User: What surface does this nanobody cover on its target, an XRE family transcriptional regulator from Euryarchaeota?

Target sequence: MGLKSPCEEVALKVLPMIRGELARELVERGLSKKEVAEILGVTVAAISQYTKGKRGVLKDERIRENIKDLAEEIVSGKIKGDDLSRKICEICGMIRKNAEQS

Starting nanobody: QVQLQESGGGLVQPGGSLRLSCAASGLTFSSYFVSWYRQAPGKERELVATTLPNGDVTQYADSVKGRFTISRDNAKNTVSLQMNSLKPEDTAVYYCNLGRYRRGYYYPYWGQGTQVTVSS

A model of the two together, with the target as the first chain:
Amino acid sequence: MGLKSPCEEVALKVLPMIRGELARELVERGLSKKEVAEILGVTVAAISQYTKGKRGVLKDERIRENIKDLAEEIVSGKIKGDDLSRKICEICGMIRKNAEQS
Amino acid sequence: QVQLQESGGGLVQPGGSLRLSCAASGLTFSSYFVSWYRQAPGKERELVATTLPNGDVTQYADSVKGRFTISRDNAKNTVSLQMNSLKPEDTAVYYCNLGRYRRGYYYPYWGQGTQVTVSS
């Protein structure tokens, strides 16, 4: 089916990249791969690939800093309810705006 | 069935100390983020301190840094909050919170709370 919202298209293309960078940040901050997989709704195998292989690497420093801030909020217990999903969507929006401007 | 029981609250003079404890049953404690929150009358509940499943401390509220220490014992399914140099502004109901993330959503369990009153 050919009709998707702009948000769905960005999520399909960039969400694995965001998940990958966020997973690396969470593991570095002391969460196990199993815990990260549960947080992000992916497999432990995917987490292992993110932390050892190249998948979803983001080059934009501003975007990477937002993901680091999100990781810090997660481990600090500051994320409530569905806030994580909304913040990831915000990061997707930043990536879409950057692509539209280039 | 999940149960959280806080204890250790009470009345204490300014400058004194209290140690709060929270015992958990009905769950695998080591799988959870564990936090202390507090709520003063007429105010919103605020985060005081958080630990990761592995025991690392990741957060203290600015107002309690250097005075409060969170710790957990995964073998005993307990978390503690050592509160030193207490001030009247620390007066609140203190809640233990256990939570875990699943697919971007945070699922909390809350205790009933224990009252801490700091007054001369």
């Amino acid at each position: 089916m050919g009709l998707k919202s702009p948000c769905e298209e960005v999520a399909l293309k960039v969400l694995p990249m965001i998940r990958g960078e966020l997973a690396r940040e969470l593991v570095e901050r002391g969460l196990s791969k199993k815990e990260v997989a549960e947080i992000l709704g992916v497999t432990v195998a995917a987490i292992s690939q993110y932390t050892k292989g190249k998948r979803g690497v983001l080059k934009d420093e501003r975007i990477r800093e937002n993901i680091k801030d999100l990781a810090e909020e997660i481990v600090s217990g500051k994320i409530k309810g569905d806030d994580l999903s909304r913040k990831i969507c915000e990061i997707c929006g930043m990536i879409r705006k950057n692509a539209e401007q280039s | 069935q999940v149960q959280l029981q806080e204890s250790g609250g009470g009345l204490v003079q300014p400058g004194g100390s209290l140690r709060l404890s929270c015992a958990a049953s009905g769950l695998t404690f080591s799988s959870y983020f564990v936090s202390w929150y507090r709520q003063a009358p007429g105010k919103e509940r605020e985060l005081v301190a958080t630990t990761l499943p592995n025991g690392d401390v990741t957060q203290y509220a600015d107002s309690v840094k250097g005075r409060f220490t969170i710790s957990r014992d995964n073998a005993k399914n307990t978390v503690s909050l050592q509160m030193n140099s207490l001030k009247p502004e620390d007066t609140a109901v203190y809640y233990c919170n256990l939570g875990r993330y699943r697919r971007g959503y945070y699922y909390p369990y809350w205790g009933q709370g224990t009252q801490v009153t700091v007054s001369s």

Advisor: It covers two helical stretches of the target and their adjoining loops: one carries L31, E35, E38 and I39, and the other runs from I74 to D82. The binder's CDR1 and CDR2 lie mainly against target G30, L31, V75 and S76, while CDR3 reaches from target E38 to D82. Numbering is sequential along each chain, without an antibody scheme. All structures and outcomes here come from a structural model: they are plausible predictions, unverified by measurement.

User: What happens if the binder carries T50E+P53A+Y101G?

Advisor: This mutant is a far poorer predicted binder than the starting design. Originally, T50 hydrogen-bonds to the backbone of target S76, P53 rests on target E35, and Y101 lies against target I39, I74 and I79. The mutant has no reliable placement. Removing the ring probably leaves those isoleucines uncovered, though any of the mutations could contribute.

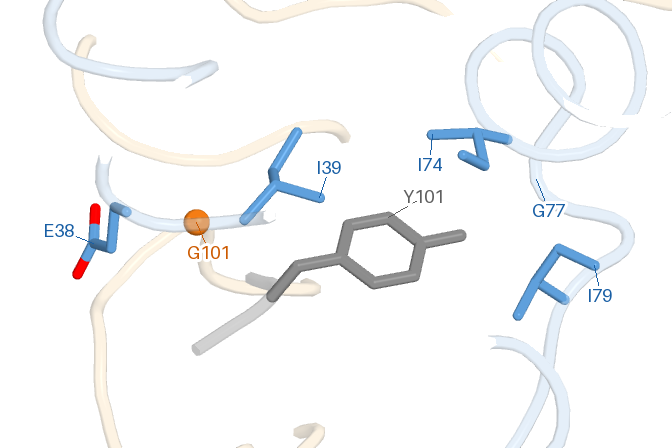
Y101G overlaid on the earlier pose near target I39, I74 and I79, with the old side chain gray, the new orange and target residues blue. Here and below, any dashes link polar atoms that lie close in one sampled model; the text goes by what most predictions agree on, which may be fewer bonds.

User: And Y105L+Y106L?

Advisor: The pair is expected to reduce affinity sharply. Y105 covers target G81 and D82, while Y106 lies on target K80 and makes a backbone hydrogen bond with G81. With leucines, the binding position becomes uncertain. Flat rings may suit this loop better than branched chains.

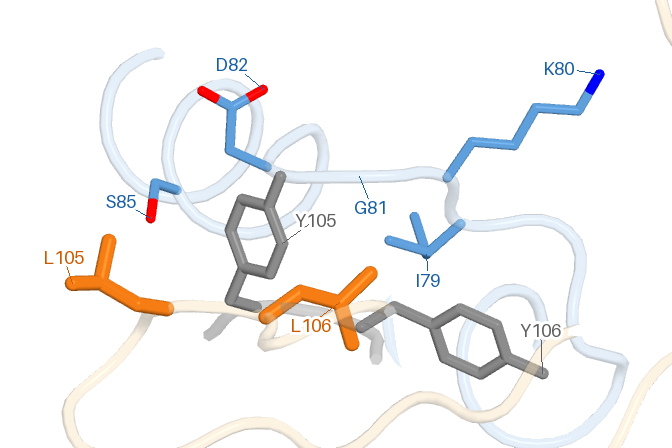
Y105L+Y106L beside target K80, G81 and D82.

User: How does F33N+T50I+R100K fare?

Advisor: It is predicted to be highly damaging. F33 sits on hydrophobic target L31, I74 and V75, T50 bonds to target S76, and R100 forms a salt bridge with target E38. No dependable complex emerges. Lysine keeps the charge, but asparagine is small and polar, and isoleucine lacks a hydroxyl; their effects cannot be separated.

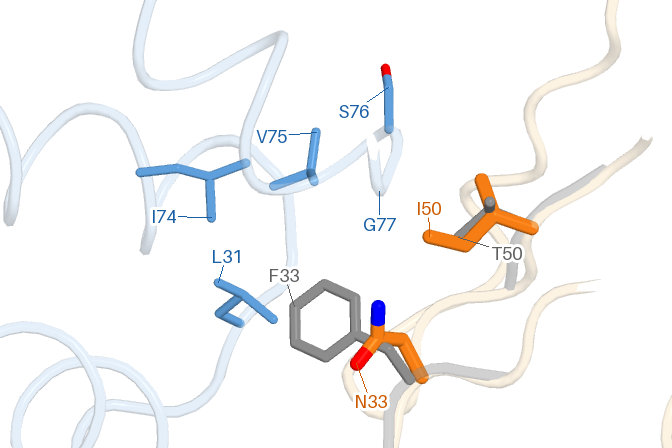
F33N+T50I overlaid on the earlier pose near target L31, I74, V75 and S76.

User: What about Y106T?

Advisor: Y106T is predicted to be strongly deleterious. The model cannot place this mutant with confidence. Threonine could in principle keep the backbone bond to target G81, so the likelier loss is the ring lying against target K80.

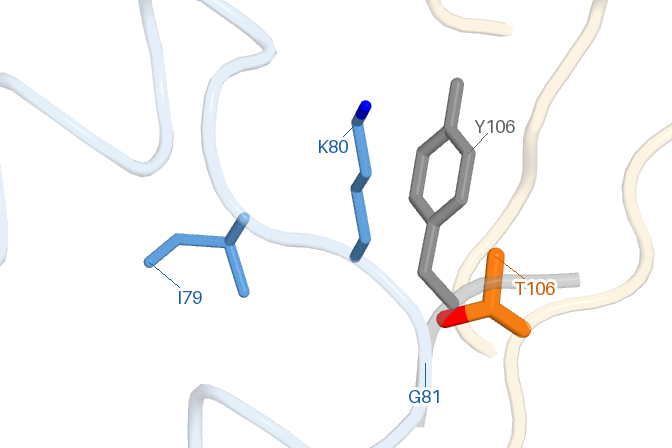
Y106T overlaid on the earlier pose beside target I79, K80 and G81.

User: What does R103G do?

Advisor: It is predicted to be neutral, and the starting design remains the running best. R103 uses its backbone to hydrogen-bond with the backbones of target E38 and I39. Glycine keeps the bond to E38, suggesting that the arginine side chain adds little.

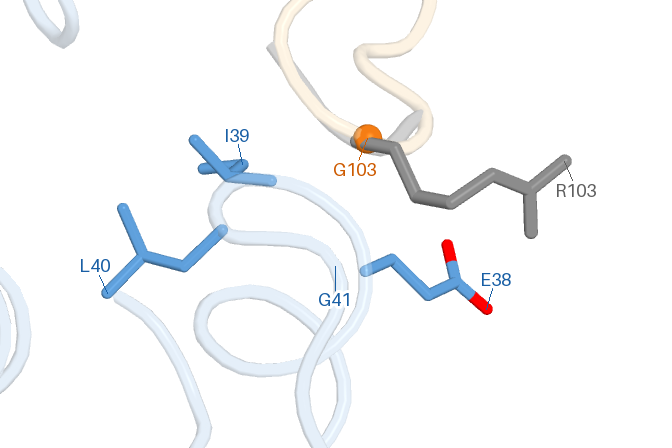
R103G beside target E38 and I39.

User: And Y101R?

Advisor: This is expected to be a much weaker binder. Y101 covers target I39, I74 and I79 and hydrogen-bonds to the backbones of I74 and I79. Arginine yields no settled pose, plausibly because a charge is costly among hydrophobic side chains.

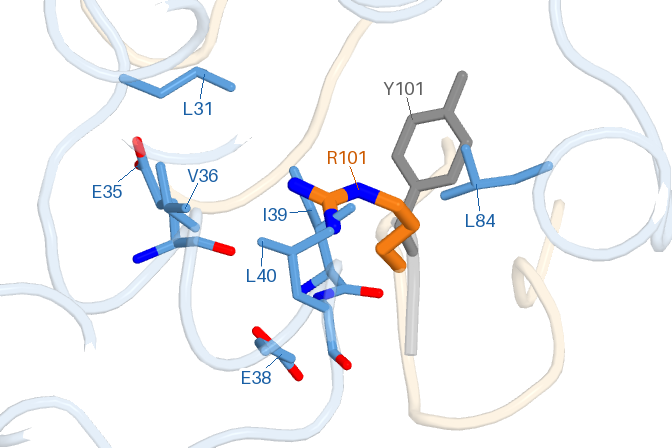
Y101R overlaid on the earlier pose near target L31, E35, E38 and I39.

User: What comes of T58D+G104F+Y105S?

Advisor: The combination is predicted to be very damaging. T58 touches target V75 and bonds to its backbone, G104 pairs with the backbone of target I39, and Y105 covers target G81 and D82. The mutant's position is unresolved. A charge beside valine, new bulk or the lost ring could each be responsible.

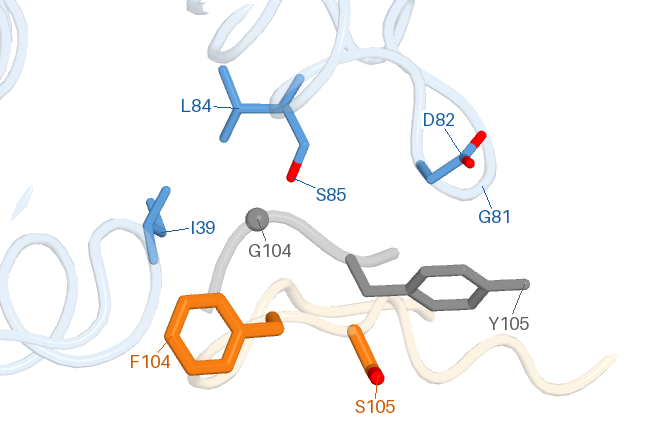
G104F+Y105S overlaid on the earlier pose near target I39, G81, D82 and L84.

User: How about T58Y+Y105F+Y106W?

Advisor: These mutations are expected to reduce affinity greatly. The original residues meet target V75 and the loop from K80 to D82, but the mutant has no convincing pose. Keeping rings at binder positions 105 and 106 is not enough here, although the bulkier Y58 could be the cause.

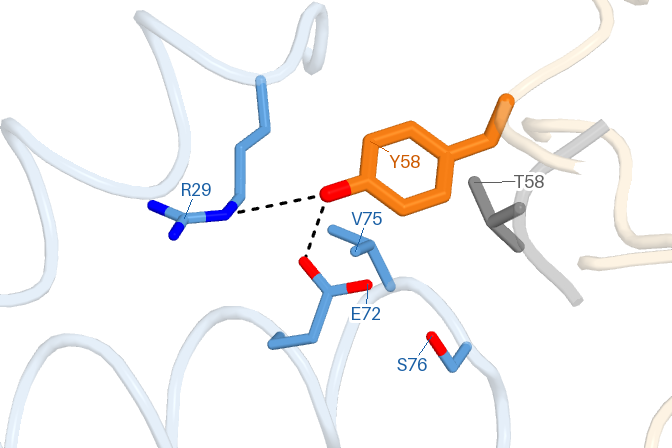
T58Y near target R29, V75 and S76.

User: What does G104L do?

Advisor: G104L is expected to enhance affinity and becomes the running best. Glycine offers only a backbone bond to target I39. Leucine keeps it and adds contact with target L40, L84, S85 and I88. Filling this largely hydrophobic pocket apparently outweighs the loss of binder R103's bond to I39.

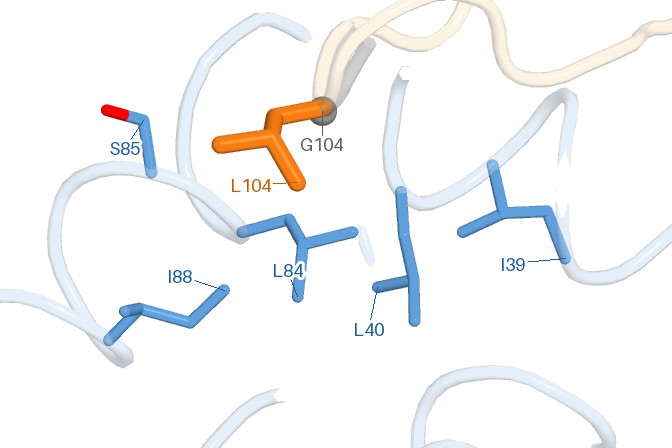
G104L among target I39, L40, L84, S85 and I88.

User: And R102L on that design?

Advisor: It gives a far poorer predicted binder than the running best. R102 only grazes target E38 and I39, yet with leucine the complex is no longer reliably defined. Attraction to E38 may matter in this design, but such light contact does not explain the drop.

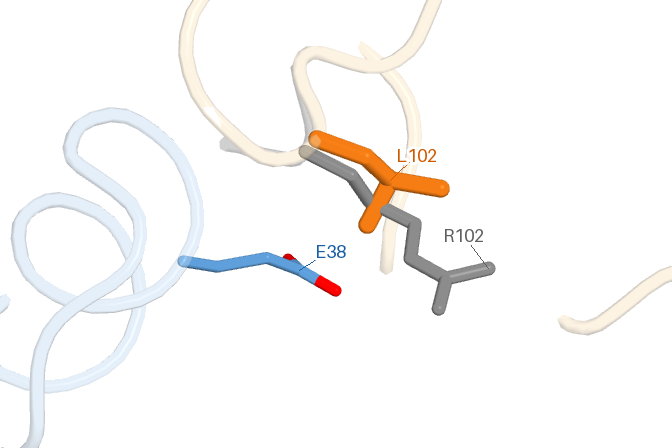
R102L beside target E38.

User: What about P53E+L104F?

Advisor: This pair is predicted to be severely deleterious. P53 rests on target E35 and L104 occupies the pocket by target L40; the mutant finds no trustworthy pose. Glutamate may repel E35, and replacing proline may loosen CDR2, so phenylalanine cannot be singled out.

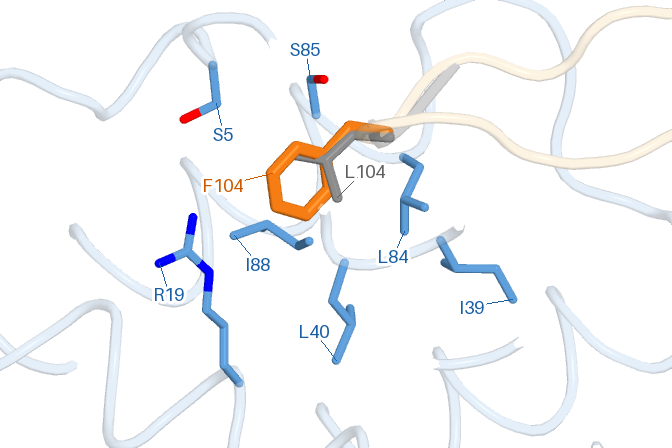
L104F near target R19, L40, L84 and I88.

User: How does Y101I+L104Y fare?

Advisor: It is a better predicted binder and takes over as the running best. I101 still touches target I39 and I79, but not I74. Y104 keeps leucine's contacts and adds hydrogen bonds to target R19 and the backbone of target L40. Binder R103 regains its bond to I39, while binder T50 and T58 lose theirs to target S76. Tyrosine seems to suit a hydrophobic pocket with polar partners nearby, though the gain belongs to the pair.

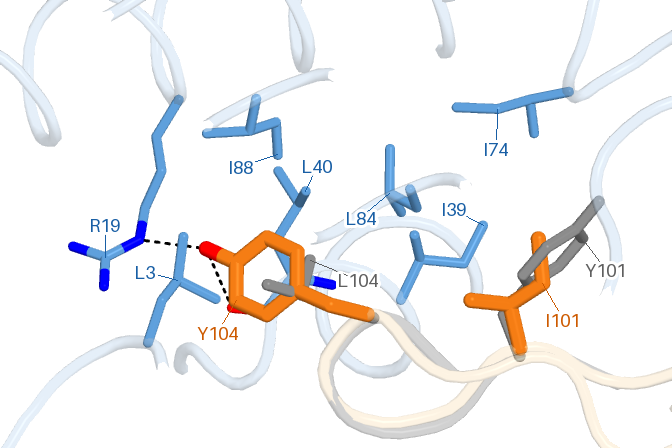
Y101I+L104Y near target R19, I39, L40, L84 and I88.

User: And L52I?

Advisor: L52I is predicted to be tolerated, with no clear gain, and is not carried forward. Leucine touches target G30 and V75, and isoleucine also reaches target L31. Binder T50 picks up target G77, but binder F33 and T58 lose interactions with V75, so the changes may cancel.

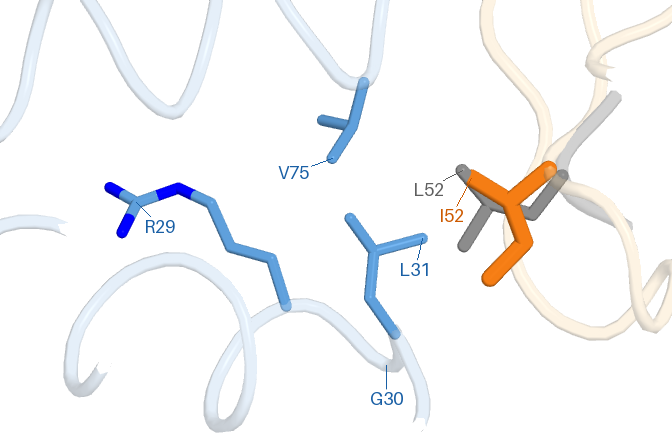
L52I beside target G30, L31 and V75.

User: What does Y106L do?

Advisor: It is expected to make a much weaker binder. Y106 now spans target I79, K80 and G81, and leucine leaves the pose in doubt. Together with Y106T, this suggests that the loop needs tyrosine's broad face, and that hydrophobicity alone is insufficient.

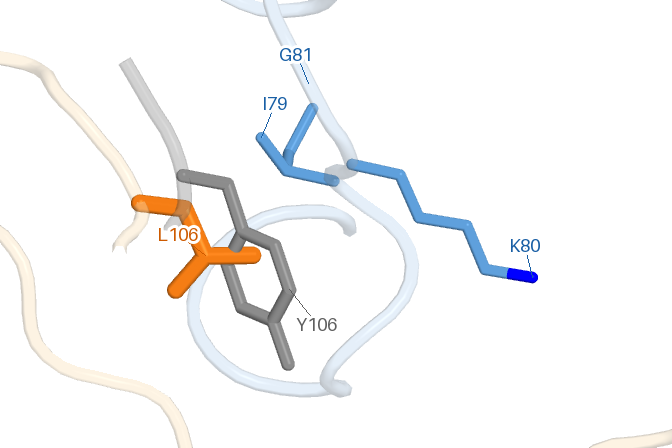
Y106L overlaid on the earlier pose beside target I79, K80 and G81.

User: What about V34G+L52Y+Y104G?

Advisor: The predictions make this highly damaging. V34 has no persistent target contact, L52 touches target G30 and V75, and Y104 fills the pocket by target L40. No firm pose remains. Emptying the pocket probably costs something, but the starting design docks with G104, so crowding by Y52 or a less stable nanobody with G34 may contribute.

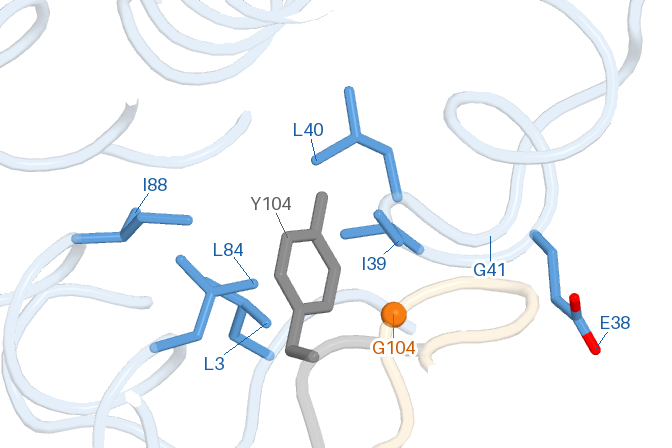
Y104G overlaid on the earlier pose near target I39, L40, L84 and I88.

User: And L52I+Q59S+R102L?

Advisor: This mutant is predicted to be advantageous and is the new running best. I52 adds target L31 to its contacts, S59 stays on target S76, and L102 stays on target E38. Binder L47 and T50 gain contact with target G77, while binder N54 and T58 lose hydrogen bonds to target G30 and V75. Alone, L52I is predicted to be neutral, and R102L damaging in an earlier design. Context evidently matters, and no single mutation earns the credit.

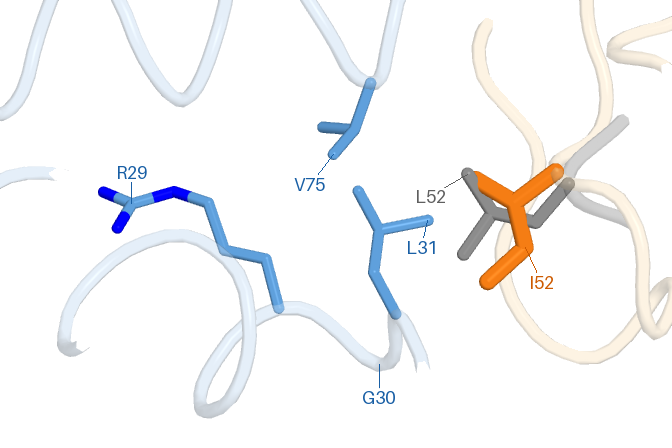
L52I beside target G30, L31 and V75.

User: How does Y104I fare?

Advisor: A large reduction in affinity is expected. Y104 bonds to the backbones of target I39 and L40 and nestles against L40, L84, S85 and I88. With isoleucine, the placement is unreliable. Since leucine fits in an earlier design, the trouble may be branching close to the backbone, beyond the lost hydroxyl.

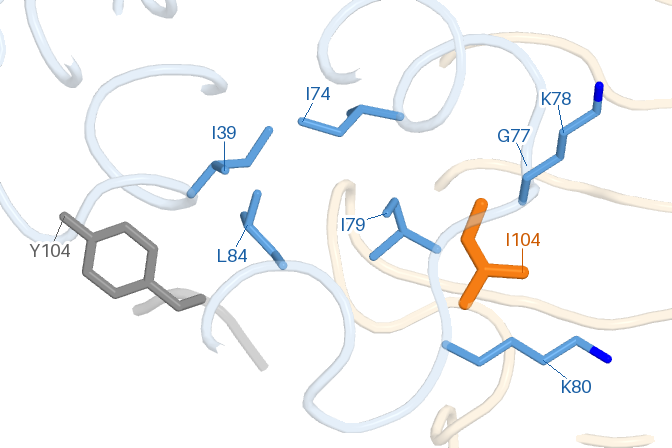
Y104I overlaid on the earlier pose near target I39, I79 and L84.

User: What comes of T50Y+I101T?

Advisor: It is a much poorer predicted binder. T50 fits against target S76 and G77, bonding to the S76 backbone, and I101 touches target I39 and I79. The mutant has no well-defined pose. Tyrosine may be too large for the first site, or threonine too small and polar for the second.

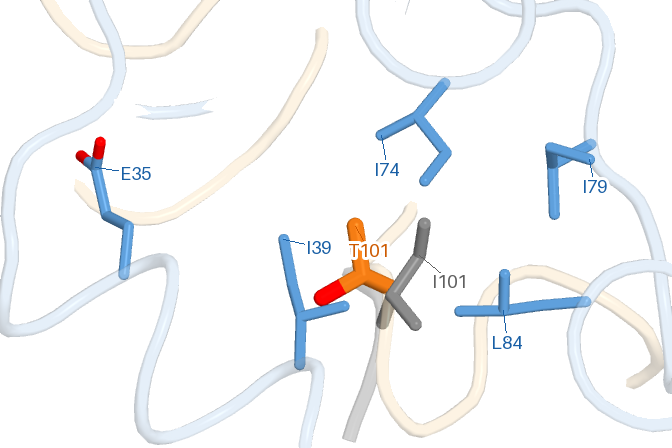
I101T overlaid on the earlier pose near target I39, I74 and I79.

User: And S30Y+P53Y+S59H?

Advisor: These mutations are predicted to be strongly deleterious. S30 only brushes target E35, whereas Y30 reaches target K34. Y53 and H59 keep their predecessors' partners, target E35 and S76. Binder V57 gains target V75, but binder F33, L47 and I52 lose target L31, G77 and G30, respectively. The larger side chains may nudge the nanobody out of its close fit.

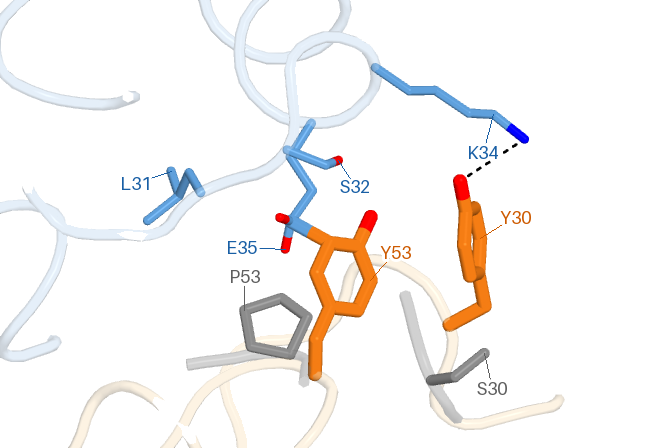
S30Y+P53Y near target L31, K34 and E35.

User: Which design comes out best overall?

Advisor: The one carrying L52I+Q59S+Y101I+R102L+G104Y. It is expected to be a far stronger binder than the starting design, and its interface is predicted with confidence.

Final nanobody: QVQLQESGGGLVQPGGSLRLSCAASGLTFSSYFVSWYRQAPGKERELVATTIPNGDVTSYADSVKGRFTISRDNAKNTVSLQMNSLKPEDTAVYYCNLGRILRYYYYPYWGQGTQVTVSS

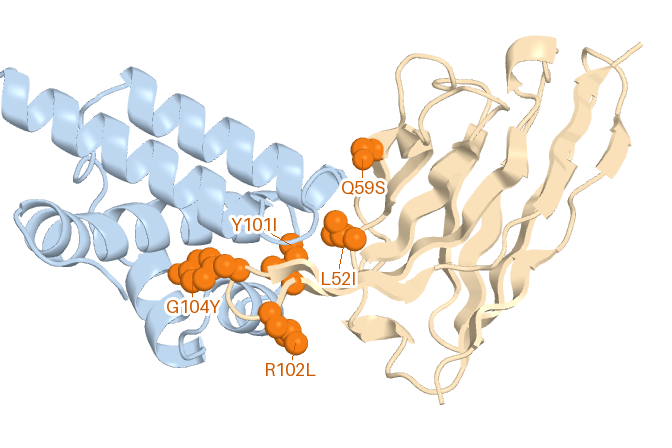
The whole final complex, with the target pale blue, the binder pale orange and side chains that differ from the start as orange spheres.

User: What does this target want from a binder?

Advisor: The predictions favor a CDR3 that fills the pocket formed by target L40, L84, S85 and I88. Leucine at binder position 104 does so, and the best design uses tyrosine, which adds hydrogen bonding. They also favor tyrosine at 106 along target I79 to G81, and a substantial hydrophobic side chain, isoleucine or tyrosine, at 101 against target I39 and I79. Binder position 103 appears to work through its backbone, and the preference at 102 depends on context.

The best design also keeps F33 and I52 on the hydrophobic patch around target L31 and V75, a compact T50 at target S76, P53 on target E35, R100 paired with target E38, and Y105 over target G81 and D82. Support for F33, T50, P53, R100 and Y105 is less direct, since they change only in combinations.

The predictions argue against arginine at binder position 101, isoleucine at 104, and leucine or threonine at 106. More tentatively, they disfavor added bulk or negative charge in CDR2.